User: The target is a Roadblock/LAMTOR2 domain-containing protein from Acidithiobacillaceae: MSPERFHELTTQLHTASAQVEGTALISTDGAILYQEGETVADAGLIGIAGAAVMRLAEHIGSGLAECPAQEITIRCEKHAALFMPMGPGTLLMVVLPADADTRILAQPIMAFVEPQGAC

The starting binder is a nanobody: QVQLAETGGGLVQPGGARTLSCAASESILSFLILGWYRQAPGKPRELVAEIKRDGRIKYGDSLKGRFTISRDNAANTVNLQMNNLAPEDTALYYCNAFIETGDVWRGYWGQGTQVTVSS

Structure prediction before any mutation:
């Protein structure tokens, strides 16, 4: 994903929801590639946590339907984080308030996901 | 940290014109994308106009032809010329910038400037 493509994505997220607090693109190696807005954790922890979430989702998805998980939402008292695979080696994190509806973001995000084959 | 400050908002008569300016704390030539967005109360934020470093411009679907975005390098601002304003243009207008800092691409928003078109 290019930086211009990431900016287009974050613009679409803000169009879809006024509640988006922050957005980050994370490599599966744990590095943060792109970031917009405010996040609730430091960059190192976001990278490590994102990689761990992706690995867990892959294991669970393989066990349930032999397919990767399409999204994970982690919901805490004050915030929620939506995680979605974006293509080879990349994961998107979107931070929202705890009561936000993360499902309205799925359509805008899917337009930016690189194809990974049918499931 | 980049700071963005919008000016030029206020009350305007229908059919009137107004120019908004966004001043940046860094050179506007360093930004990959500079843009204007707007948000009416209770509605999602929407693209008004954006200009890329290479000069490519994009306008929101319903705004093309009435609004013009430009960069003023001498003043270090990105400007939005708005013509033939209607009550539907009443909104809080935000400046947005996207830049690379170190190895991370970052997005920034201004605080917004209110444009109110009286009926």
């Amino acid at each position: 994903m290019s930086p211009e493509r990431f900016h287009e994505l974050t613009t679409q997220l803000h169009t879809a929801s006024a509640q988006v607090e922050g957005t980050a693109l994370i490599s599966t190696d744990g590095a943060i590639l792109y970031q917009e807005g405010e996040t609730v954790a430091d960059a190192g922890l976001i990278g490590i946590a994102g990689a761990a979430v992706m690995r867990l989702a892959e294991h669970i998805g393989s066990g349930l339907a032999e397919c990767p998980a399409q999204e994970i939402t982690i919901r805490c008292e004050k915030h929620a984080a939506l995680f979605m695979p974006m293509g080879p080696g990349t994961l998107l994190m979107v931070v929202l308030p705890a009561d936000a509806d993360t499902r309205i973001l799925a359509q805008p995000i899917m337009a930016f996901v690189e194809p990974q084959g049918a499931c | 940290q980049v700071q963005l400050a919008e000016t030029g908002g206020g009350l305007v008569q229908p059919g009137g014109a107004r120019t908004l300016s966004c001043a940046a704390s860094e050179s506007i030539l360093s930004f990959l994308i500079l843009g204007w967005y707007r948000q009416a109360p209770g509605k999602p934020r929407e693209l008004v106009a954006e200009i890329k470093r290479d000069g490519r411009i994009k306008y929101g679907d319903s705004l093309k032809g009435r609004f013009t975005i430009s960069r003023d390098n001498a003043a270090n601002t990105v400007n939005l010329q708005m013509n033939n304003l209607a009550p539907e243009d009443t909104a809080l207008y935000y400046c947005n910038a996207f830049i690379e800092t170190g190895d991370v691409w970052r997005g920034y928003w201004g605080q917004g400037t209110q444009v109110t078109v009286s009926s």

Which part of the target matters here?

Model: The site spans a helical stretch, including target P3, E4, F6, H7, T11 and T15, and a strand from L33 to E36, flanked by I32 and G37. Numbering is sequential along each chain, with no antibody scheme. All structures and outcomes are computed, and none is confirmed by experiment. Each round is compared with the incumbent, the best design so far. That is initially the starting nanobody, which has no reliable placement on the target.

User: What does I33V+F98I do to the nanobody?

Model: Computed binding goes down. Both side chains shrink, one in CDR1 and one in CDR3, but neither design docks reliably, so contacts cannot explain the loss.

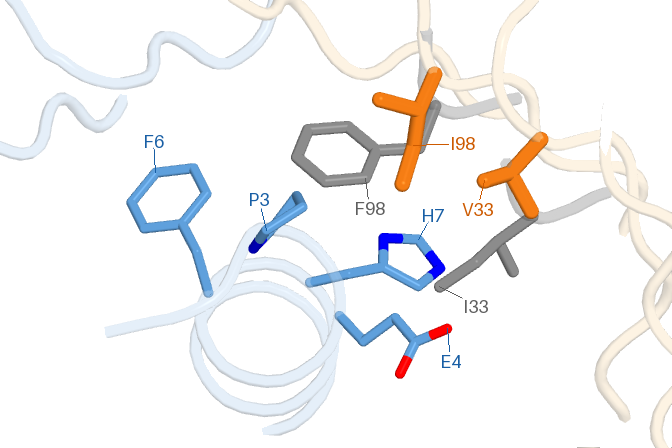
F98I and I33V are shown by target P3, E4, F6 and H7, with old side chains gray, new ones orange and target residues blue. Dashes in these pictures mark polar contacts in a single prediction; some don't hold up in repeat predictions, and the text doesn't count them.

User: And W105L?

Model: It is predicted to be harmful. CDR3 trades a broad aromatic ring for a smaller aliphatic group, and the placement stays uncertain.

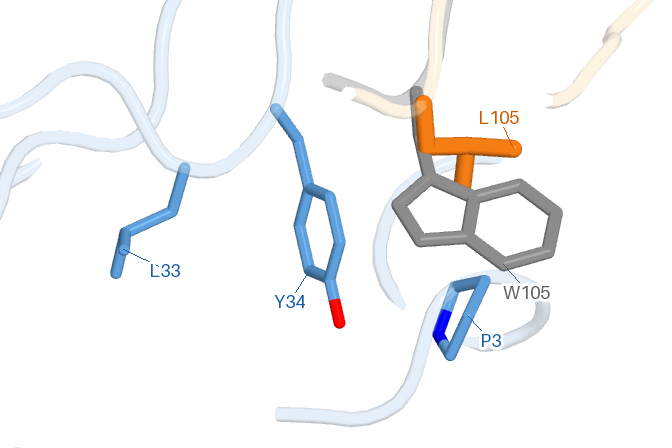
W105L is shown with target P3, L33 and Y34.

User: What about K52G+R106Q?

Model: The predicted effect is negative. CDR2 and CDR3 each lose a positive charge, with no dependable complex to show which matters.

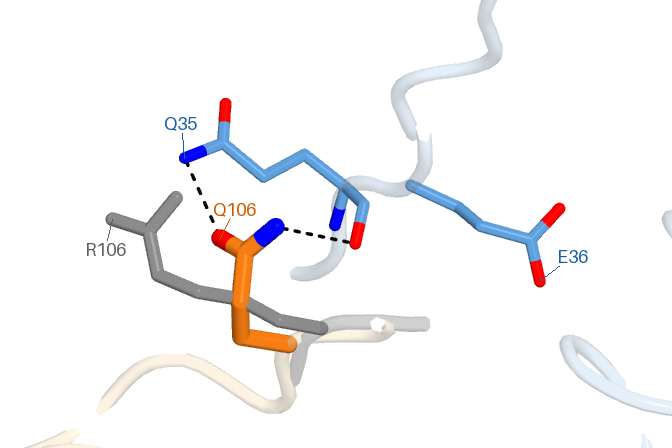
R106Q appears beside target Q35 and E36.

User: How does L32M+F98I+W105Y+R106Q fare?

Model: It is computed to be unfavorable. One CDR1 change accompanies three in CDR3, and without a settled orientation their effects cannot be traced.

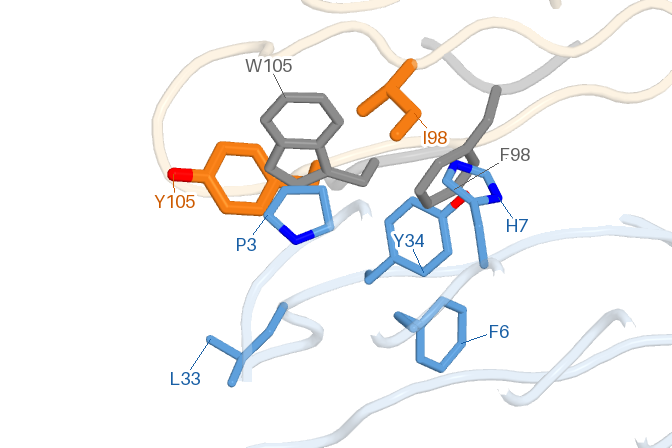
W105Y and F98I are drawn with target P3, F6, H7, L33 and Y34.

User: What happens with G107Y?

Model: Computed binding drops, so the start remains the incumbent. A bulky ring replacing glycine might restrict CDR3, though no trustworthy pose supports that inference.

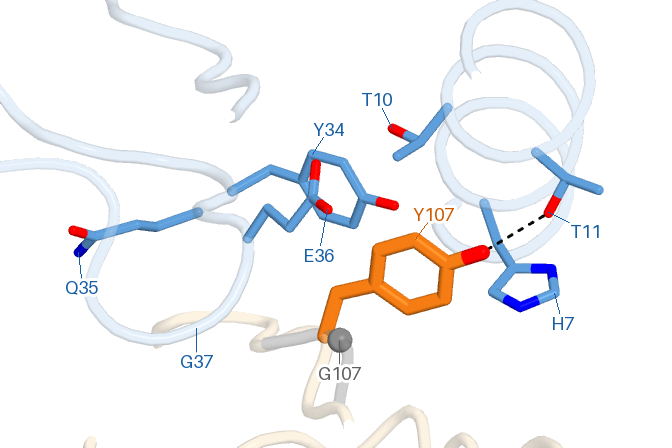
G107Y is shown among target H7, T10, T11 and Y34 through G37.

User: And I28V+K52F+E100K+R106T?

Model: Computed binding goes up sharply, and all four changes enter the incumbent. The nanobody now has a defined placement, with F52 in CDR2 against target E4 and T106 in CDR3 against target Q35. Binder V28 and K100 make no consistent contact. Engaging both helix and strand plausibly helps, but no change can be credited individually.

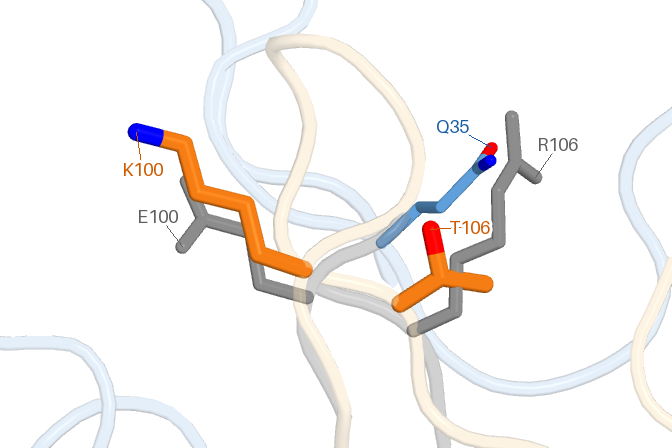
R106T and E100K appear with target Q35.

User: What does F98Y do?

Model: It is predicted to be harmful. Binder F98 rests against target P3, F6 and H7. Tyrosine adds a hydrogen bond to the P3 backbone but loses H7, suggesting that the bond does not repay the lost packing.

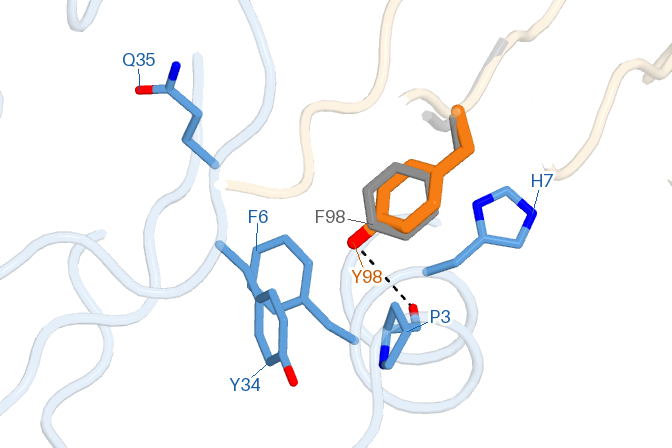
F98Y is drawn with target P3, F6, H7, Y34 and Q35.

User: How about W105N?

Model: The predicted effect is strongly negative. Binder W105 lies against target P3 and Y34 while its backbone bonds to that of Q35. With asparagine, the nanobody no longer docks reliably. The large ring probably bridges helix and strand as a small polar group cannot.

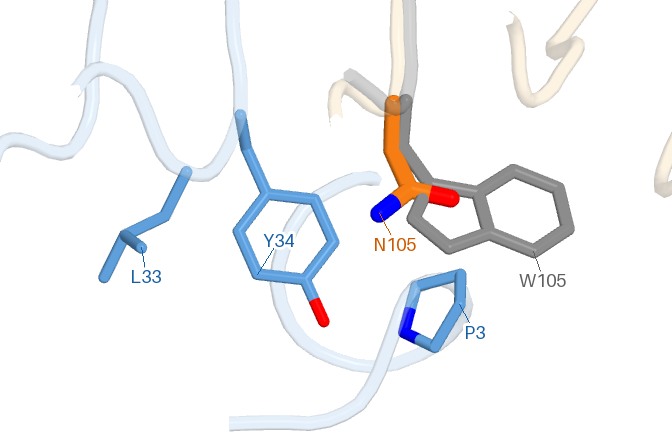
W105N appears with target P3, L33 and Y34.

User: And L29A?

Model: It is predicted to be helpful and is carried forward. Neither residue at this CDR1 position consistently touches the target. Elsewhere, binder T106 gains a hydrogen bond to target Q35, while binder D54 approaches the like-charged target E4. The benefit appears indirect, perhaps through loop positioning.

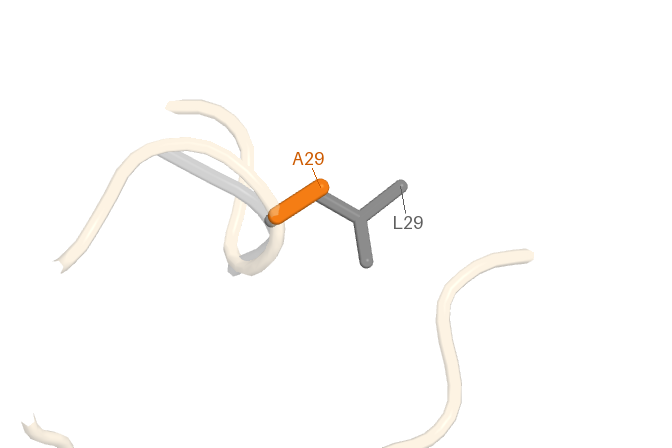
L29A is shown with no target residue close enough to draw.

User: What comes of F98L?

Model: Computed binding goes down. Leucine keeps target P3 and H7 but exchanges F6 for Y34. Binder I33 and R45 gain contacts with target E4 and T15 respectively, and binder D54 moves away from E4, yet these do not compensate. Phenylalanine seems better shaped to reach P3, F6 and H7 together.

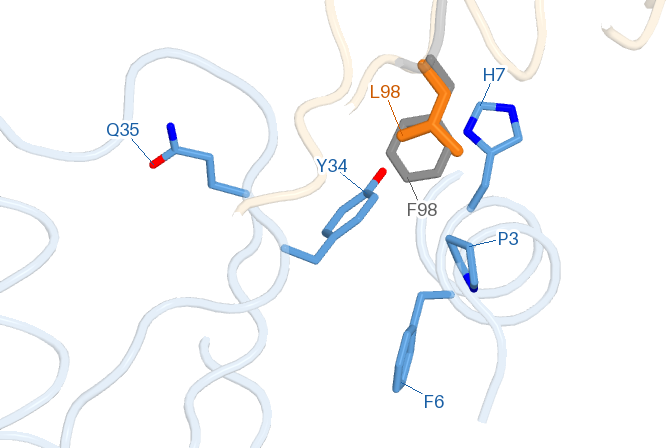
F98L is shown with target P3, F6, H7, Y34 and Q35.

User: What about L34I+F98Y+W105Y+T106R?

Model: This round is computed to be highly unfavorable. Binder Y98 hydrogen-bonds to target T10 and E36 but leaves P3. R106 keeps the hydrogen bond to target Q35, but both it and binder V104 stop packing there. Y105 preserves tryptophan's contacts, and binder position 34 still has no steady partner. Lost packing may be responsible, though the changes are not separated.

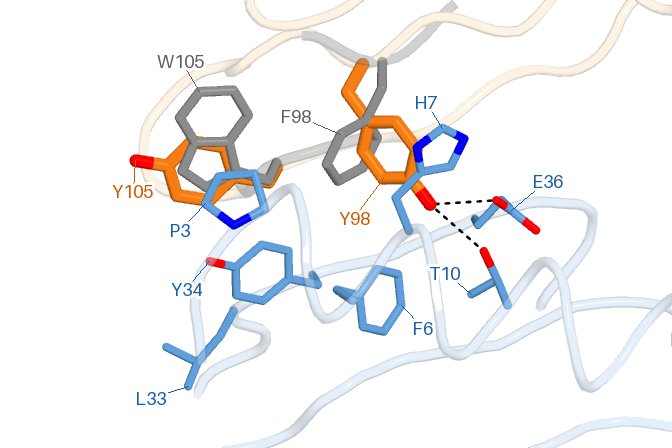
F98Y and W105Y appear with target P3, F6, H7, T10, Y34 and E36.

User: And F31I?

Model: It is predicted to be harmless but no real gain, so the incumbent stays. This CDR1 position has no lasting target contact either way. Binder I33 gains target E4, binder L32 loses target P3, and binder D54 withdraws from E4, shifts that may cancel.

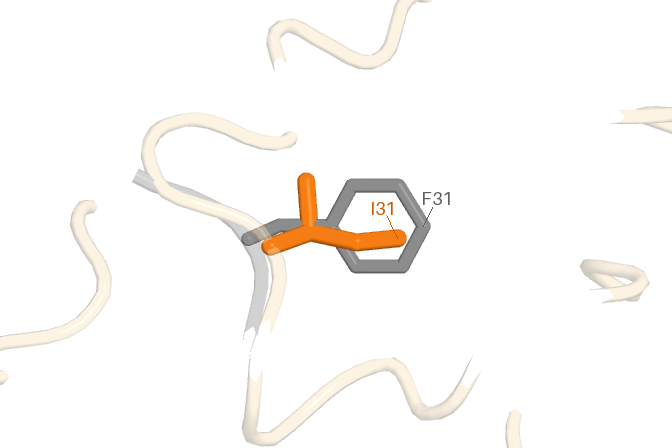
F31I is drawn without any nearby target residue.

User: How does I33D+E50W+K58L+N96S do?

Model: Computed binding falls steeply, and the placement becomes uncertain. In the incumbent, target H7 lies against binder I33, hydrogen-bonds with E50 and grazes N96, while K58 has no steady partner. Adding charge and bulk around that histidine may spoil the fit.

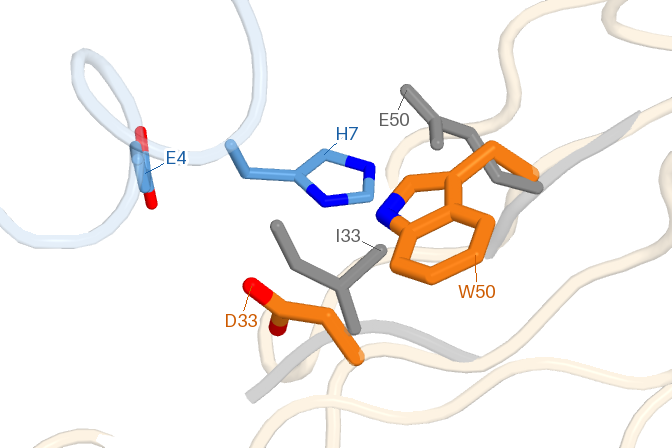
I33D and E50W are laid onto the earlier design's pose beside target E4 and H7.

User: What about I33K+F52Y+N96T+T106D?

Model: It is predicted to be very harmful, leaving no dependable complex. The replaced residues touch target H7, E4 and Q35, so helix and strand contacts are both disturbed, and no single culprit emerges.

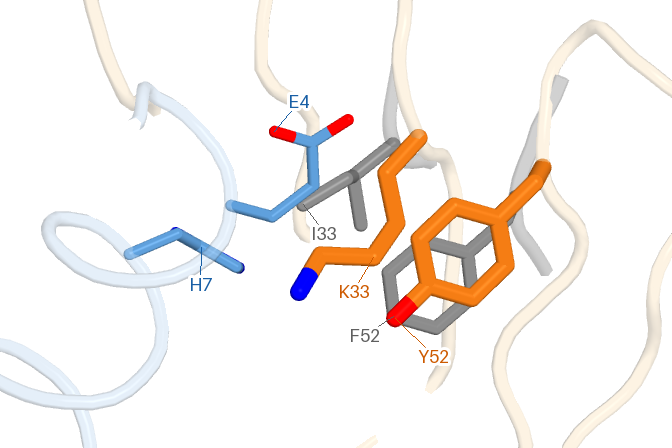
I33K and F52Y are shown with target E4 and H7.

User: And L32Y+I33T+E50N+W105F?

Model: The predicted effect is heavily negative, with no settled orientation. In the incumbent, L32 and W105 meet target P3, while I33 and E50 hold target H7. Reshaping both pairs at once may loosen the hold on the helix.

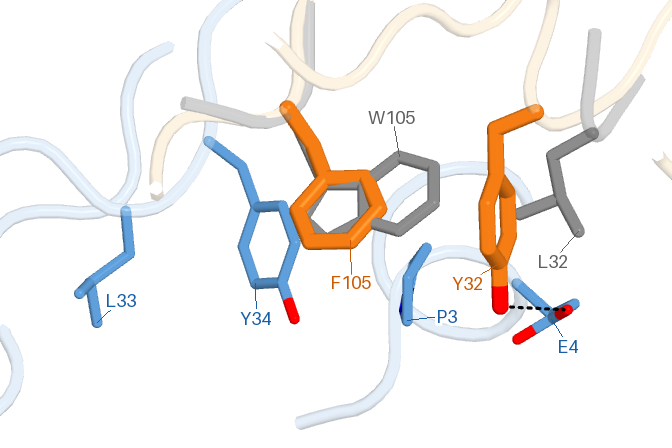
W105F and L32Y appear with target P3, E4, L33 and Y34.

User: What does I33R+E50Y do?

Model: Computed binding goes far down, and reliable docking is lost. Two partners of target H7 change: a compact hydrophobic residue becomes long and charged, and a carboxylate becomes a bulky ring. This suggests the pair matters, without showing which member matters more.

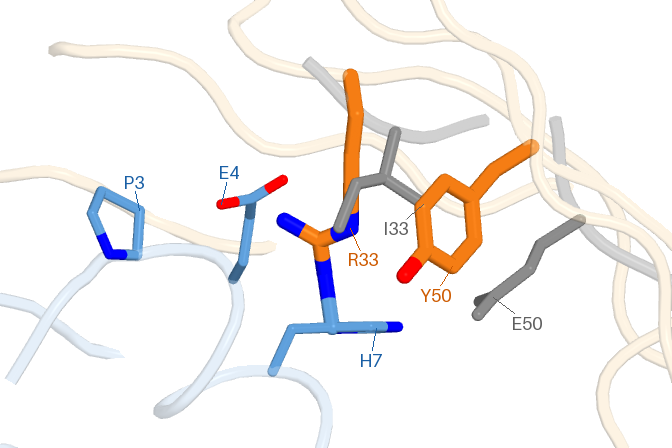
I33R and E50Y are drawn with target P3, E4 and H7.

User: How about T106D alone?

Model: It is computed to be strongly unfavorable. Aspartate still hydrogen-bonds to target Q35 but no longer packs against it. Losing threonine's methyl group is a plausible cause, and a negative charge near target E36 may add to the cost.

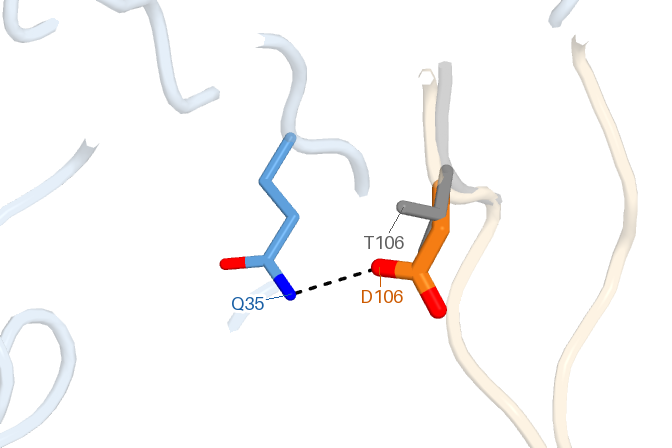
T106D is shown beside target Q35.

User: And L32F+V104I+W105F+T106I?

Model: The predicted effect is severely negative, and no clear placement survives. Binder residues 104 to 106 normally follow the target strand, with V104 against target I32, Y34 and Q35, and W105 backbone-bonded to target L33 and Q35. The replacements are all hydrophobic, so shape and threonine's hydroxyl may matter, though L32F could also contribute.

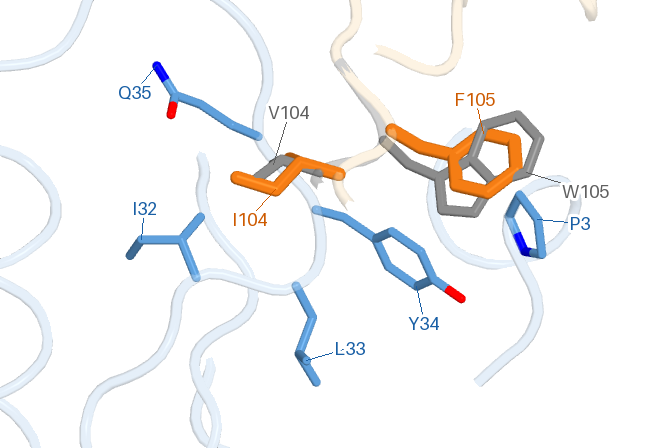
W105F and V104I appear with target P3 and I32 through Q35.

User: What happens with F31I+I99L?

Model: Computed binding goes up, and both changes join the incumbent. Neither position touches the target consistently, before or after. Binder L32 leaves target P3 and binder D54 leaves target E4, but both shifts also occur with F31I alone, so contacts do not explain the gain. That comparison points to I99L in CDR3, by itself or together with I31.

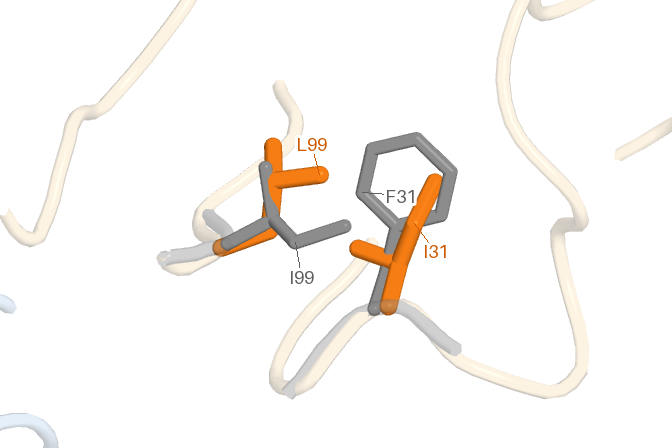
F31I and I99L are shown with no target residue within drawing range.

User: Which design is best overall?

Model: It carries I28V+L29A+F31I+K52F+I99L+E100K+R106T. Its predicted binding is far better than the start's, with moderate confidence in the modelled interface.

Its sequence is: QVQLAETGGGLVQPGGARTLSCAASESVASILILGWYRQAPGKPRELVAEIFRDGRIKYGDSLKGRFTISRDNAANTVNLQMNNLAPEDTALYYCNAFLKTGDVWTGYWGQGTQVTVSS

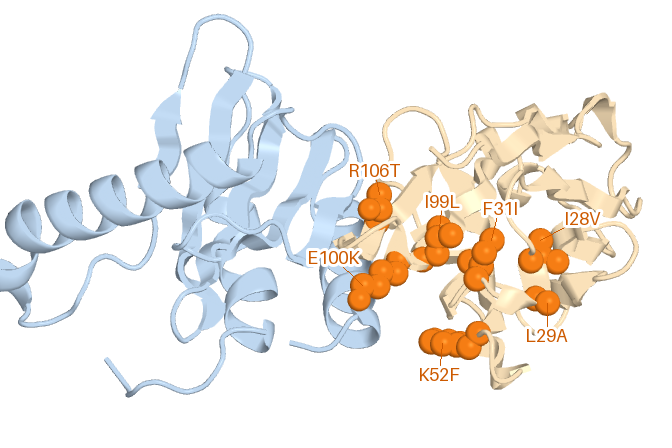
The whole complex shows the target in pale blue and the binder in pale orange, with side chains that differ from the start as orange spheres.

User: What does this target want from a binder?

Model: The predictions favor holding strand and helix together. Along the strand, binder W105 and G107 pair with the target backbone, V104 supplies hydrophobic packing, and T106 both packs and hydrogen-bonds with target Q35. Tryptophan suits position 105, spanning target P3 and Y34, and phenylalanine suits 98, covering P3, F6 and H7.

On the helix, they favor hydrophobic I33 and hydrogen-bonding E50 around target H7, with aromatic F52 and a salt bridge from R56 at target E4, though none is tested alone. The framework also takes part: binder Y37 meets target H7 and T11, P44 meets T15, and W109 meets E36.

They disfavor smaller nonaromatic residues at 105, aspartate at 106, combinations that put charge at 33 or bulk at 50, and trading packing for extra hydrogen bonds. Loop positions outside the interface, such as 29 and 99, are worth varying while the contacting residues stay in place.